# Editing a minibinder against fission yeast Tum1

The surface covered by this binder was a patchwork of loops and short stretches of helix, where greasy side chains lay beside charged ones. It belonged to Tum1, a probable 3-mercaptopyruvate sulfurtransferase from Schizosaccharomyces pombe.

Target sequence: MFSVGKKISFILPIKGVLQKLKDNAQKTVLLDATWYLPTDTKNGKKEYLESRLPGAQYFDIDEAKDHKNPLPHMLPPADEFASYVGKLGIDRNTNVIIYDRKGFFSSPRVFWTFKVFGHEHVFLFPNAFNAWKTEGLELETGEPRTPKPVVYEGAKLNKDLVASFDDIVKVIESPDAAGVHIVDARAHERFLGNVPESRPGLASGHIPTSINIPFTETTAAGITAPKPEEDLEKVFSSHGLTDKSVPIITSCGSGVTASVLFAALKECGFKDVRVYDESWSGYGKRANEDSSLLATGP

Starting minibinder, 80 residues: DKYVRIRISGVDPELLRKFAEMVIRIAEKYGVKVEIYVDGDTIEITLRGLSEDTAEWLIFELRWLAWELGIKVEVEFRKE

Computed backbone of the complex, before any changes:
């Protein structure tokens, strides 16, 4: 008896990672995308400077953003994205494998960012440090390697992966005719409107018609990895997400955890998934000034 | 014996109660014991029966929740 099961996924186990690192036909770059809350005692850049997967470069989501936009973590302009990743030694043909130290938390945001700018050779490596240690492999310490900068050509924003505020308004103005699911990755009590928002000027509640799937429902305990695909399908179907051809827009506070849902939905074969990059940071301000934009409760 | 302790003070009592309810749900998710002490506007929550790995995951999720709610928390992990 033999078992045959080969699944080609953008979420790589360590053996898939090691195979791409050995492939001489195509350059592979590991990215450390570790990010923590500003109030956390840990710092992702500091941890990267102490140790990393061998040859990994650091991708800082707080630097690779639109610096002219006051909203947090907004996508950079395409030319600034190209310049940023080119300095990391990444060109259009580079395999990019992204990890974060929590496992499956901030790396999906960077994955989505690459997909948005048309980079197809991009992958996620959940549970990277534990998997590396279990395989008996050494971390790199000391000064990080300085990559040779390259030119990144052809970065162009793919509007099919990004939702705007106007896209949200079209959905809520004609919810049955739109046929789009808006999925909110935030904590349930924020969705309900039962707690005040920490940022001033934001309404408490959610986008009308949206459903709530807190992002931790899609992860293993401890957020080290996504749940297995069959368990993810149970999570999504329990919230009414069964037709994989129906468009989905994910949202959260600032676009980080909405990208966790993006990756989980794509892994399950949902064909049309966009992230609302402004998320509640932008929307909640408008909803505070216009009650027709605000819903509370279930 | 290992425990995670969370201390909060100076928070509106309604918000404090909702936070405690959310902490109880998170504790159930991780299969840990929860003890809650409330004294006026102060709450102390102790989570027990956990491994170091579980503690790390719990602390991250609890800090994320507190941040989303605008609550400042003091979090302590002890190995005894």
């Amino acid at each position: 008896m033999f078992s045959v099961g080969k699944k080609i996924s953008f979420i790589l186990p360590i053996k898939g990672v090691l195979q791409k690192l050995k492939d001489n036909a195509q350059k592979t770059v590991l990215l450390d995308a570790t990010w923590y809350l500003p109030t956390d005692t840990k710092n992702g850049k500091k941890e990267y400077l102490e140790s990393r997967l061998p040859g990994a470069q650091y991708f800082d989501i707080d630097e690779a953003k639109d610096h002219k936009n006051p909203l947090p973590h907004m996508l950079p302009p395409a030319d600034e994205f190209a310049s940023y990743v080119g300095k990391l030694g990444i060109d259009r043909n580079t395999n990019v494998i992204i990890y974060d130290r929590k496992g499956f938390f901030s790396s999906p945001r960077v994955f989505w960012t690459f997909k948005v700018f048309g980079h197809e050779h991009v992958f996620l490596f959940p549970n990277a440090f534990n998997a590396w240690k279990t395989e008996g492999l050494e971390l790199e310490t000391g000064e990080p390697r300085t990559p040779k900068p390259v030119v990144y050509e052809g970065a162009k924003l793919n509007k099919d992966l990004v939702a705007s505020f106007d896209d949200i308004v079209k959905v809520i103005e004609s919810p049955d005719a739109a046929g789009v699911h808006i999925v909110d990755a935030r904590a349930h009590e924020r969705f309900l409107g039962n707690v005040p928002e920490s940022r001033p000027g934001l309404a408490s509640g959610h986008i009308p018609t949206s459903i709530n799937i807190p992002f931790t429902e899609t992860t293993a305990a401890g957020i080290t990895a996504p749940k297995p695909e069959e368990d993810l399908e149970k999570v999504f179907s329990s919230h009414g997400l069964t037709d994989k051809s129906v468009p989905i827009i994910t949202s959260c506070g600032s676009g980080v955890t909405a990208s966790v849902l993006f990756a989980a939905l794509k892994e399950c074969g949902f064909k049309d998934v966009r992230v609302y990059d402004e998320s509640w940071s932008g929307y909640g301000k408008r909803a505070n000034e216009d009650s027709s934009l605000l819903a509370t409760g279930p | 014996d290992k425990y995670v302790r969370i201390r909060i003070s100076g928070v509106d009592p309604e918000l404090l109660r909702k936070f405690a309810e959310m902490v109880i749900r998170i504790a159930e998710k991780y299969g840990v014991k929860v003890e809650i002490y409330v004294d006026g506007d102060t709450i102390e929550i102790t989570l027990r029966g956990l491994s170091e790995d579980t503690a790390e995951w719990l602390i991250f999720e609890l800090r994320w929740l507190a941040w989303e709610l605008g609550i400042k928390v003091e979090v302590e992990f002890r190995k005894e």

The patch took in the target's Tyr36 to Asp40 loop, Lys102 and Phe105, a charged stretch from Arg186 to Arg190, Val195, and residues between Pro214 and Ile223. A script chose the edits, making each variant from the best design so far, called the current lead. Every structure and verdict here came from computer predictions of the interface, with no affinity measured.

1. The first variant combined p.Lys18Tyr and p.Lys29Ser in helix 1, p.Phe60Leu in helix 2 and p.Gly70Asp in a loop. The starting design had no reliable placement on the target, so the old residues had no known partners. Checked in silico, the set looked like a wash. The variant also failed to settle anywhere convincingly, and the start remained the current lead.

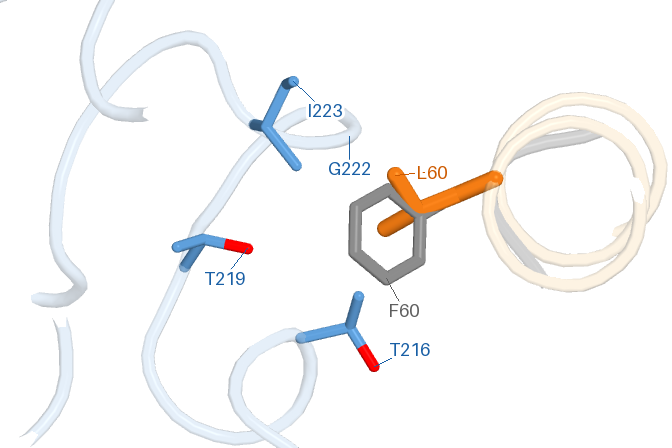
The p.Phe60Leu site, with the old binder overlaid on the new pose, showing the old side chain in gray, the new in orange and target Thr216, Thr219, Gly222 and Ile223 in blue. In every panel, a dashed line is a polar contact in that particular model; the text counts only contacts that most of the models share.

2. Next came p.Met22Arg in helix 1 and p.Trp67Tyr in helix 2, again with no trustworthy contacts for the old residues. Next to the current lead, this variant was predicted to bind equally poorly. Its position on the target stayed uncertain, and neither edit was kept.

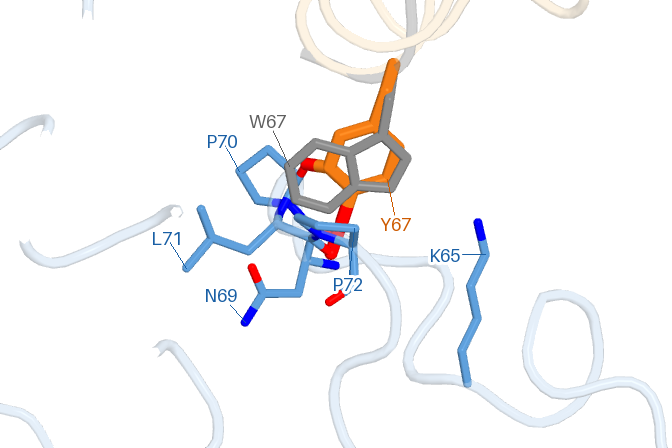
The p.Trp67Tyr site, with the old binder overlaid on the new pose, beside target Lys65, Asn69, Pro70, Leu71 and Pro72.

3. This variant joined p.Met22Glu in helix 1 to p.Thr54Leu, p.Glu61Tyr and p.Trp67Tyr in helix 2, all replacing residues without defined partners. What these edits did to predicted binding was strengthen it greatly, and the variant became the current lead. Binder Tyr61 rested on target Thr216, and binder Tyr67 lay against target Leu37, Pro38 and Thr39. Binder Leu54 grazed target Gly222, while the new Glu22 made no lasting contact. A less charged, more hydrophobic face on helix 2 plausibly suited this surface. No single edit could be credited, and p.Trp67Tyr had not been enough in variant 2.

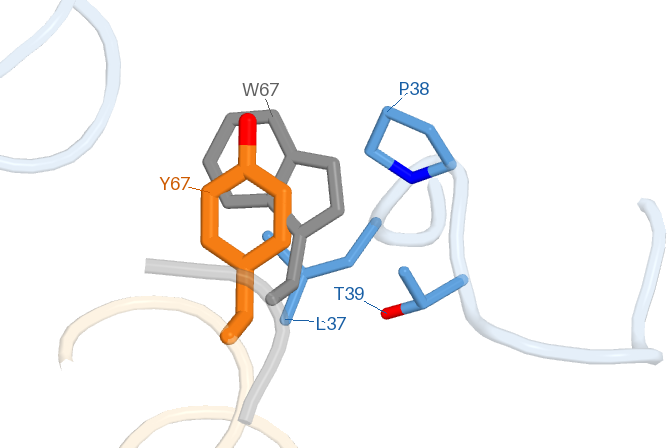
The p.Trp67Tyr site with target Leu37, Pro38 and Thr39.

4. The edits p.Tyr30Trp and p.Leu69Phe enlarged a helix 1 residue that leaned on target Ala221 and a helix 2 residue that met target Glu189 and Val195. In modelled binding, the variant was about the same as the current lead, and it was set aside. Both larger rings kept the old partners. Binder Trp57 shifted from target Ala221 and Gly222 to Ile223 and Thr224, hydrogen bonding to the Ile223 backbone, in what may have been an even trade.

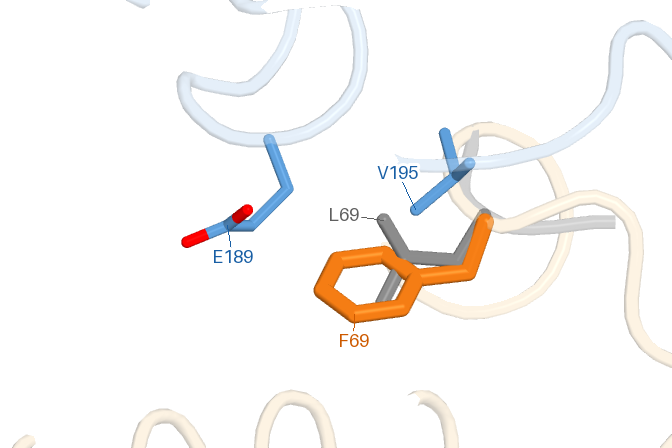
The p.Leu69Phe site with target Glu189 and Val195.

5. The lone edit p.Leu15Met changed a helix 1 residue that sat against target Val195. Checked in silico, it looked like a slight upgrade, and it was carried forward. Binder Met15 reached target Glu189 as well as Val195, while binder Leu69 let go of Val195. The longer, more flexible methionine may have fitted this corner a little better.

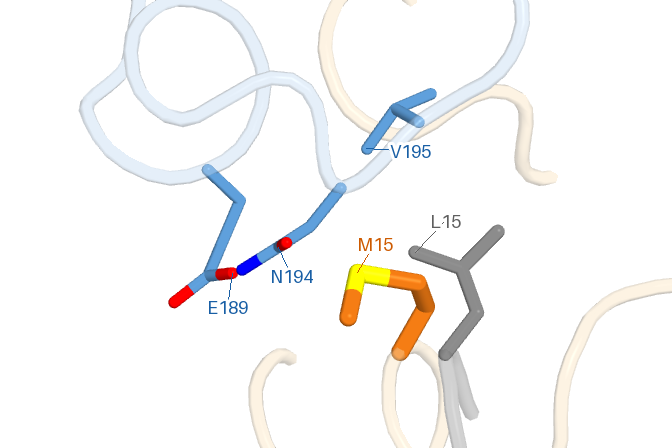
The p.Leu15Met site with target Glu189, Asn194 and Val195.

6. Here p.Met15Leu and p.Glu22Leu in helix 1 accompanied p.Leu54Thr in helix 2. In the binder, Met15 had touched target Glu189 and Val195, Glu22 had no regular partner, and Leu54 had brushed target Gly222. Next to the current lead, the variant was predicted to bind far worse, and it was dropped. Binder Leu15 kept only target Val195, and the other new residues made no stable contact. Binder Trp57 lost target Gyl222, while binder Phe60 picked up target Ile223. Since leucine at position 15 had made only a slight difference before, positions 22 and 54 were the likelier causes, though their sparse contacts did not explain so large a fall.

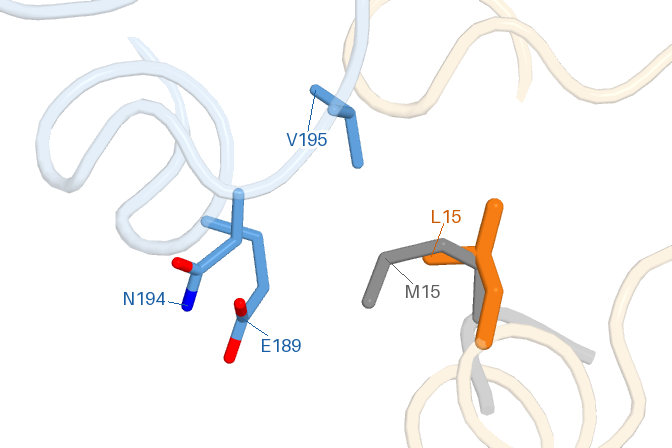
The p.Met15Leu site with target Glu189, Asn194 and Val195.

7. This variant carried p.Lys33Glu, at a strand 2 position clear of the target, plus p.Asp53Tyr and p.Leu69Met in helix 2. Binder Asp53 had skimmed target Asn130 and Gly222, and binder Leu69 had pressed on target Glu189. The edits left predicted binding about as it was and were not kept. Binder Tyr53 lay on target Asn130 and hydrogen bonded to Asn127 and Thr224, while binder Met69 only grazed target Glu189 and Val195. Binder Tyr30 and Trp57 gained hydrogen bonds to the target backbone, but binder Met15, Phe60 and Trp64 lost target Val195, Phe215 and Arg186, respectively. Gains and losses may have cancelled.

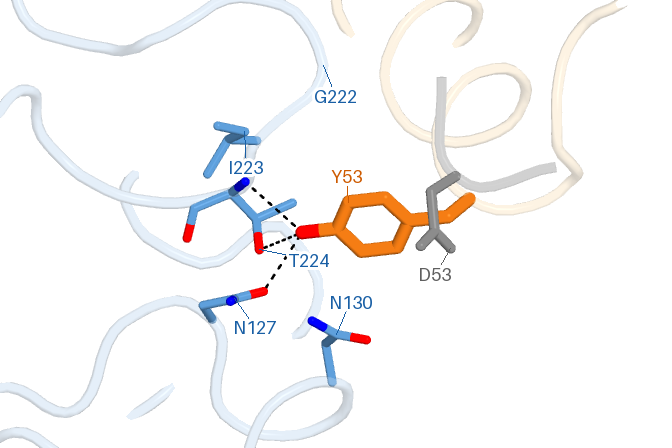
The p.Asp53Tyr site with target Asn127, Asn130, Gly222, Ile223 and Thr224.

8. The pair p.Asp53Tyr and p.Leu69Met returned, starting from the same contacts, now with p.Asp12Asn at a loop position that had no steady partner. The variant was computed to be essentially no different from the current lead, which stayed. Binder Asn12 brushed target Asn194, binder Tyr53 engaged target Asn127 and Asn130, and binder Glu56 formed a salt bridge with target Lys102. Packing against target Phe215 and Arg186 was lost again, perhaps offsetting the additions.

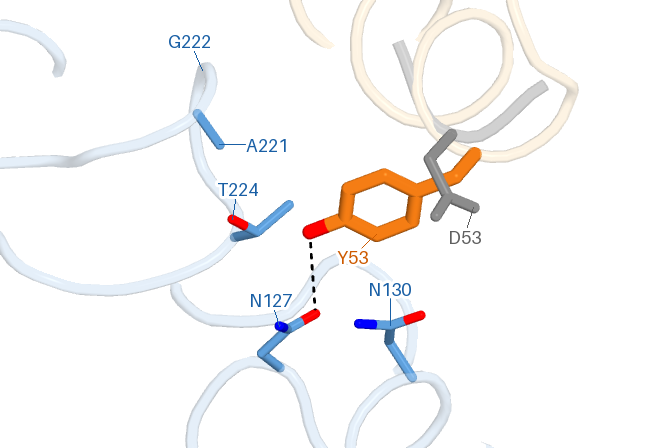
The p.Asp53Tyr site with target Asn127, Asn130, Ala221, Gly222 and Thr224.

9. The next set was p.Asp12Asn, p.Met15Leu, p.Lys33Glu and, in strand 3, p.Thr46Val. Of the old residues, only Met15 had a regular hold on the target, at Glu189 and Val195. Checked in silico, the set looked like a slight upgrade, and this variant became the current lead. Binder Leu15 kept both partners, binder Asn12 lightly met target Asn194, and the strand residues stayed out of the interface. Valine favors strands and might have steadied the fold, but the contacts offered no clear explanation and no edit was isolated.

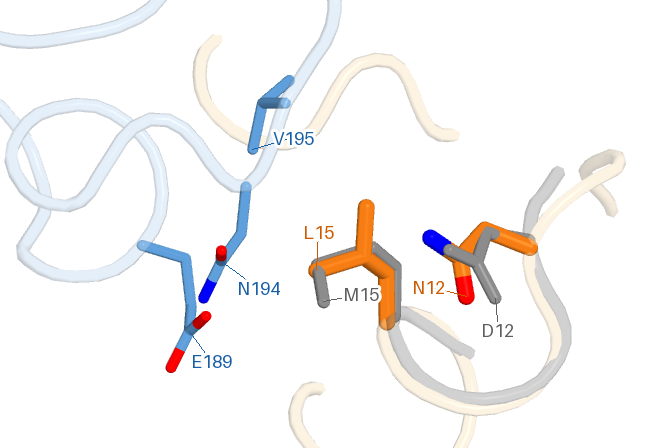
The p.Met15Leu and p.Asp12Asn sites with target Glu189, Asn194 and Val195.

10. The edits p.Asp39Glu and p.Thr42Lys altered strand residues outside the interface, while p.Leu69Met replaced a leucine lying against target Glu189. Next to the current lead, the variant was expected to bind about equally well, and it was not adopted. Methionine kept the same contact, suggesting that either side chain could serve. Binder Glu56 and Arg63 gained salt bridges to the target's Lys42 and Asp40, respectively, and binder Trp57 lost target Gly222.

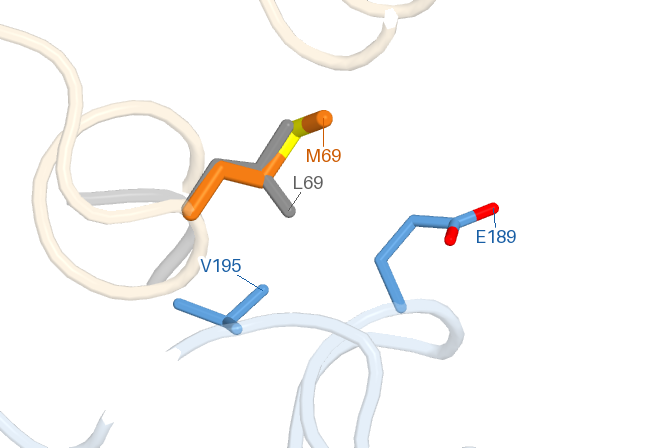
The p.Leu69Met site with target Glu189 and Val195.

11. This variant paired p.Asp53Tyr with p.Val75Ile in strand 4. Binder Asp53 had just reached target Asn130, and binder Val75 had no consistent partner. The effect on predicted binding was to weaken it sharply, so the pair was discarded. Binder Tyr53 made only glancing contacts, while binder Tyr30 lost target Ala221 and binder Trp64 lost target Arg186. Extra bulk at either edited site may have shifted how the binder sat.

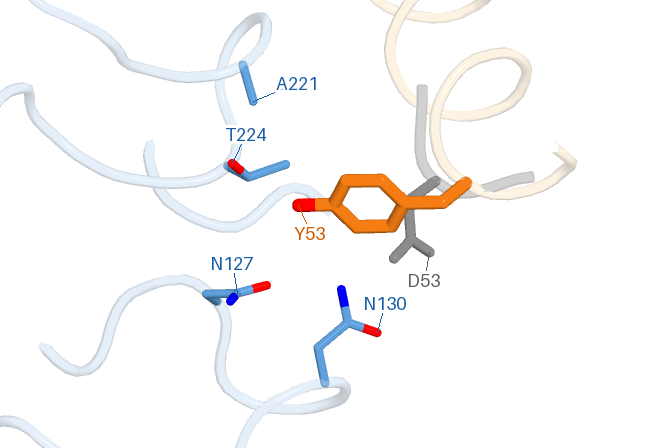
The p.Asp53Tyr site with target Asn127, Asn130, Ala221 and Thr224.

12. Here p.Asp39Glu and p.Thr42Lys came with p.Asp53Tyr, the only one of these edits at a position touching the target, faintly, at Asn130. The variant was a weaker predicted binder than the current lead and was dropped. Binder Tyr53 hydrogen bonded to target Thr224 and settled on target Ala221, which binder Tyr30 gave up. The strand edits had been tolerated in variant 10, so suspicion fell on the new tyrosine.

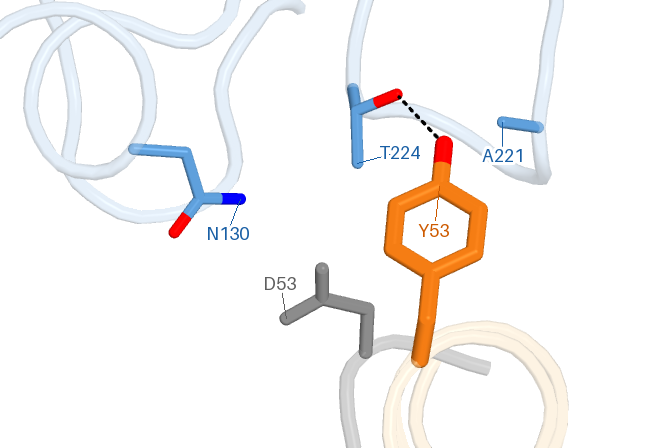
The p.Asp53Tyr site with target Asn130, Ala221 and Thr224.

13. The single edit p.Glu68Gln removed a charge from helix 2. The glutamate had nestled among target Arg186, Ala187 and Arg190, with a hydrogen bond to the Ala187 backbone and a salt bridge to Arg190. Checked in silico, it looked like a large downgrade and was rejected. Glutamine still hydrogen bonded to target Ala187 and Arg190, but the salt bridge was gone, and binder Tyr30, Trp57 and Trp64 each lost some packing. Because the two side chains are nearly the same shape, negative charge was probably what this arginine-rich site needed.

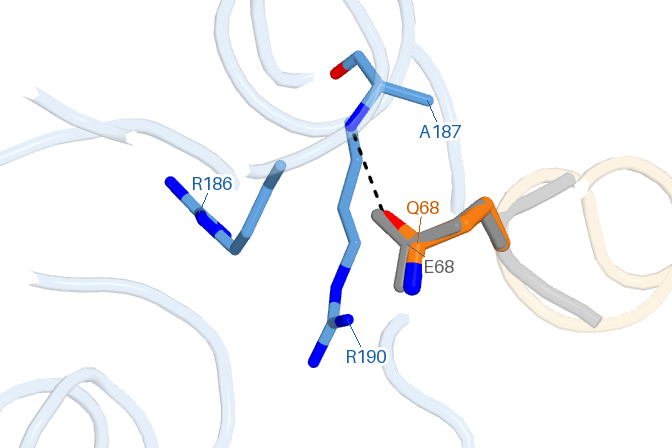
The p.Glu68Gln site with target Arg186, Ala187 and Arg190.

14. The edit p.Glu44Thr, at a strand 3 position with no stable target partner, accompanied p.Asp53Tyr, where aspartate had grazed target Asn130. Next to the current lead, the variant was modelled to bind far worse and was not kept. Binder Tyr53 lay against target Asn127, Asn130 and Thr224, hydrogen bonding to Asn127 and Thr224, yet binder Tyr30 again lost target Ala221. That loss may have mattered, although an effect of the strand edit could not be excluded.

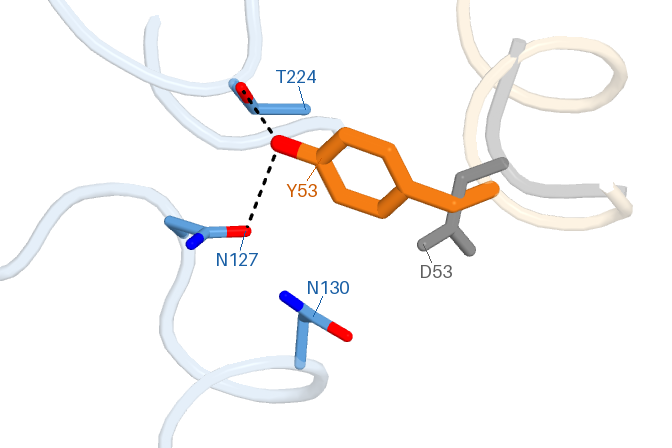
The p.Asp53Tyr site with target Asn127, Asn130 and Thr224.

The best design overall was variant 9, with a confidently modelled interface and far better predicted binding than the start. It carried p.Asp12Asn, p.Met22Glu, p.Lys33Glu, p.Thr46Val, p.Thr54Leu, p.Glu61Tyr and p.Trp67Tyr.

Final sequence: DKYVRIRISGVNPELLRKFAEEVIRIAEKYGVEVEIYVDGDTIEIVLRGLSEDLAEWLIFYLRWLAYELGIKVEVEFRKE

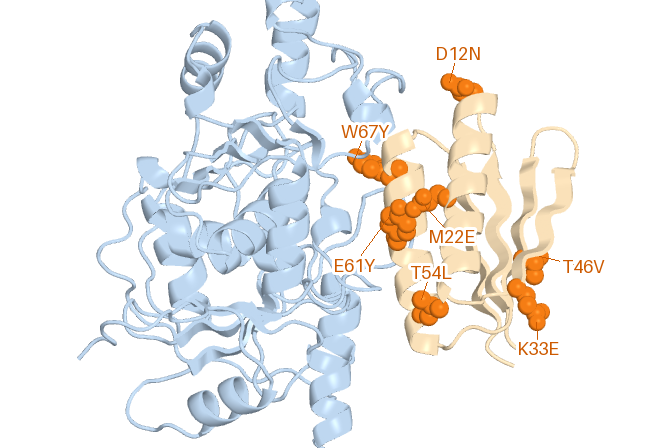
The final complex, with the target in pale blue, the binder in pale orange and side chains that differ from the start as orange spheres.

For this target, the predictions favored an aromatic face on binder helix 2. Its Trp57 covered target Ala221 and Gly222, its Phe60 met target Tyr36, Lys102 and Phe105, and its Tyr61 rested on target Thr216. Binder Trp64 spanned target Leu37, Arg186, Ala187, Phe215 and Thr216, while binder Tyr67 lined the target loop from Leu37 to Thr39. Complementary charges framed these rings: binder Glu68 with target Arg190, the best supported pair, then binder Glu56 with target Lys102 and binder Lys18 with target Glu189.

The predictions also favored hydrophobic side chains at binder positions 15 and 69, near target Glu189 and Val195, and an aromatic ring at binder position 30 against target Ala221. They argued against neutralizing binder Glu68 and against replacing binder Glu22 and Leu54 together. Tyrosine at binder position 53, never tested alone, appeared only in variants predicted to be level or worse, even when it added hydrogen bonds.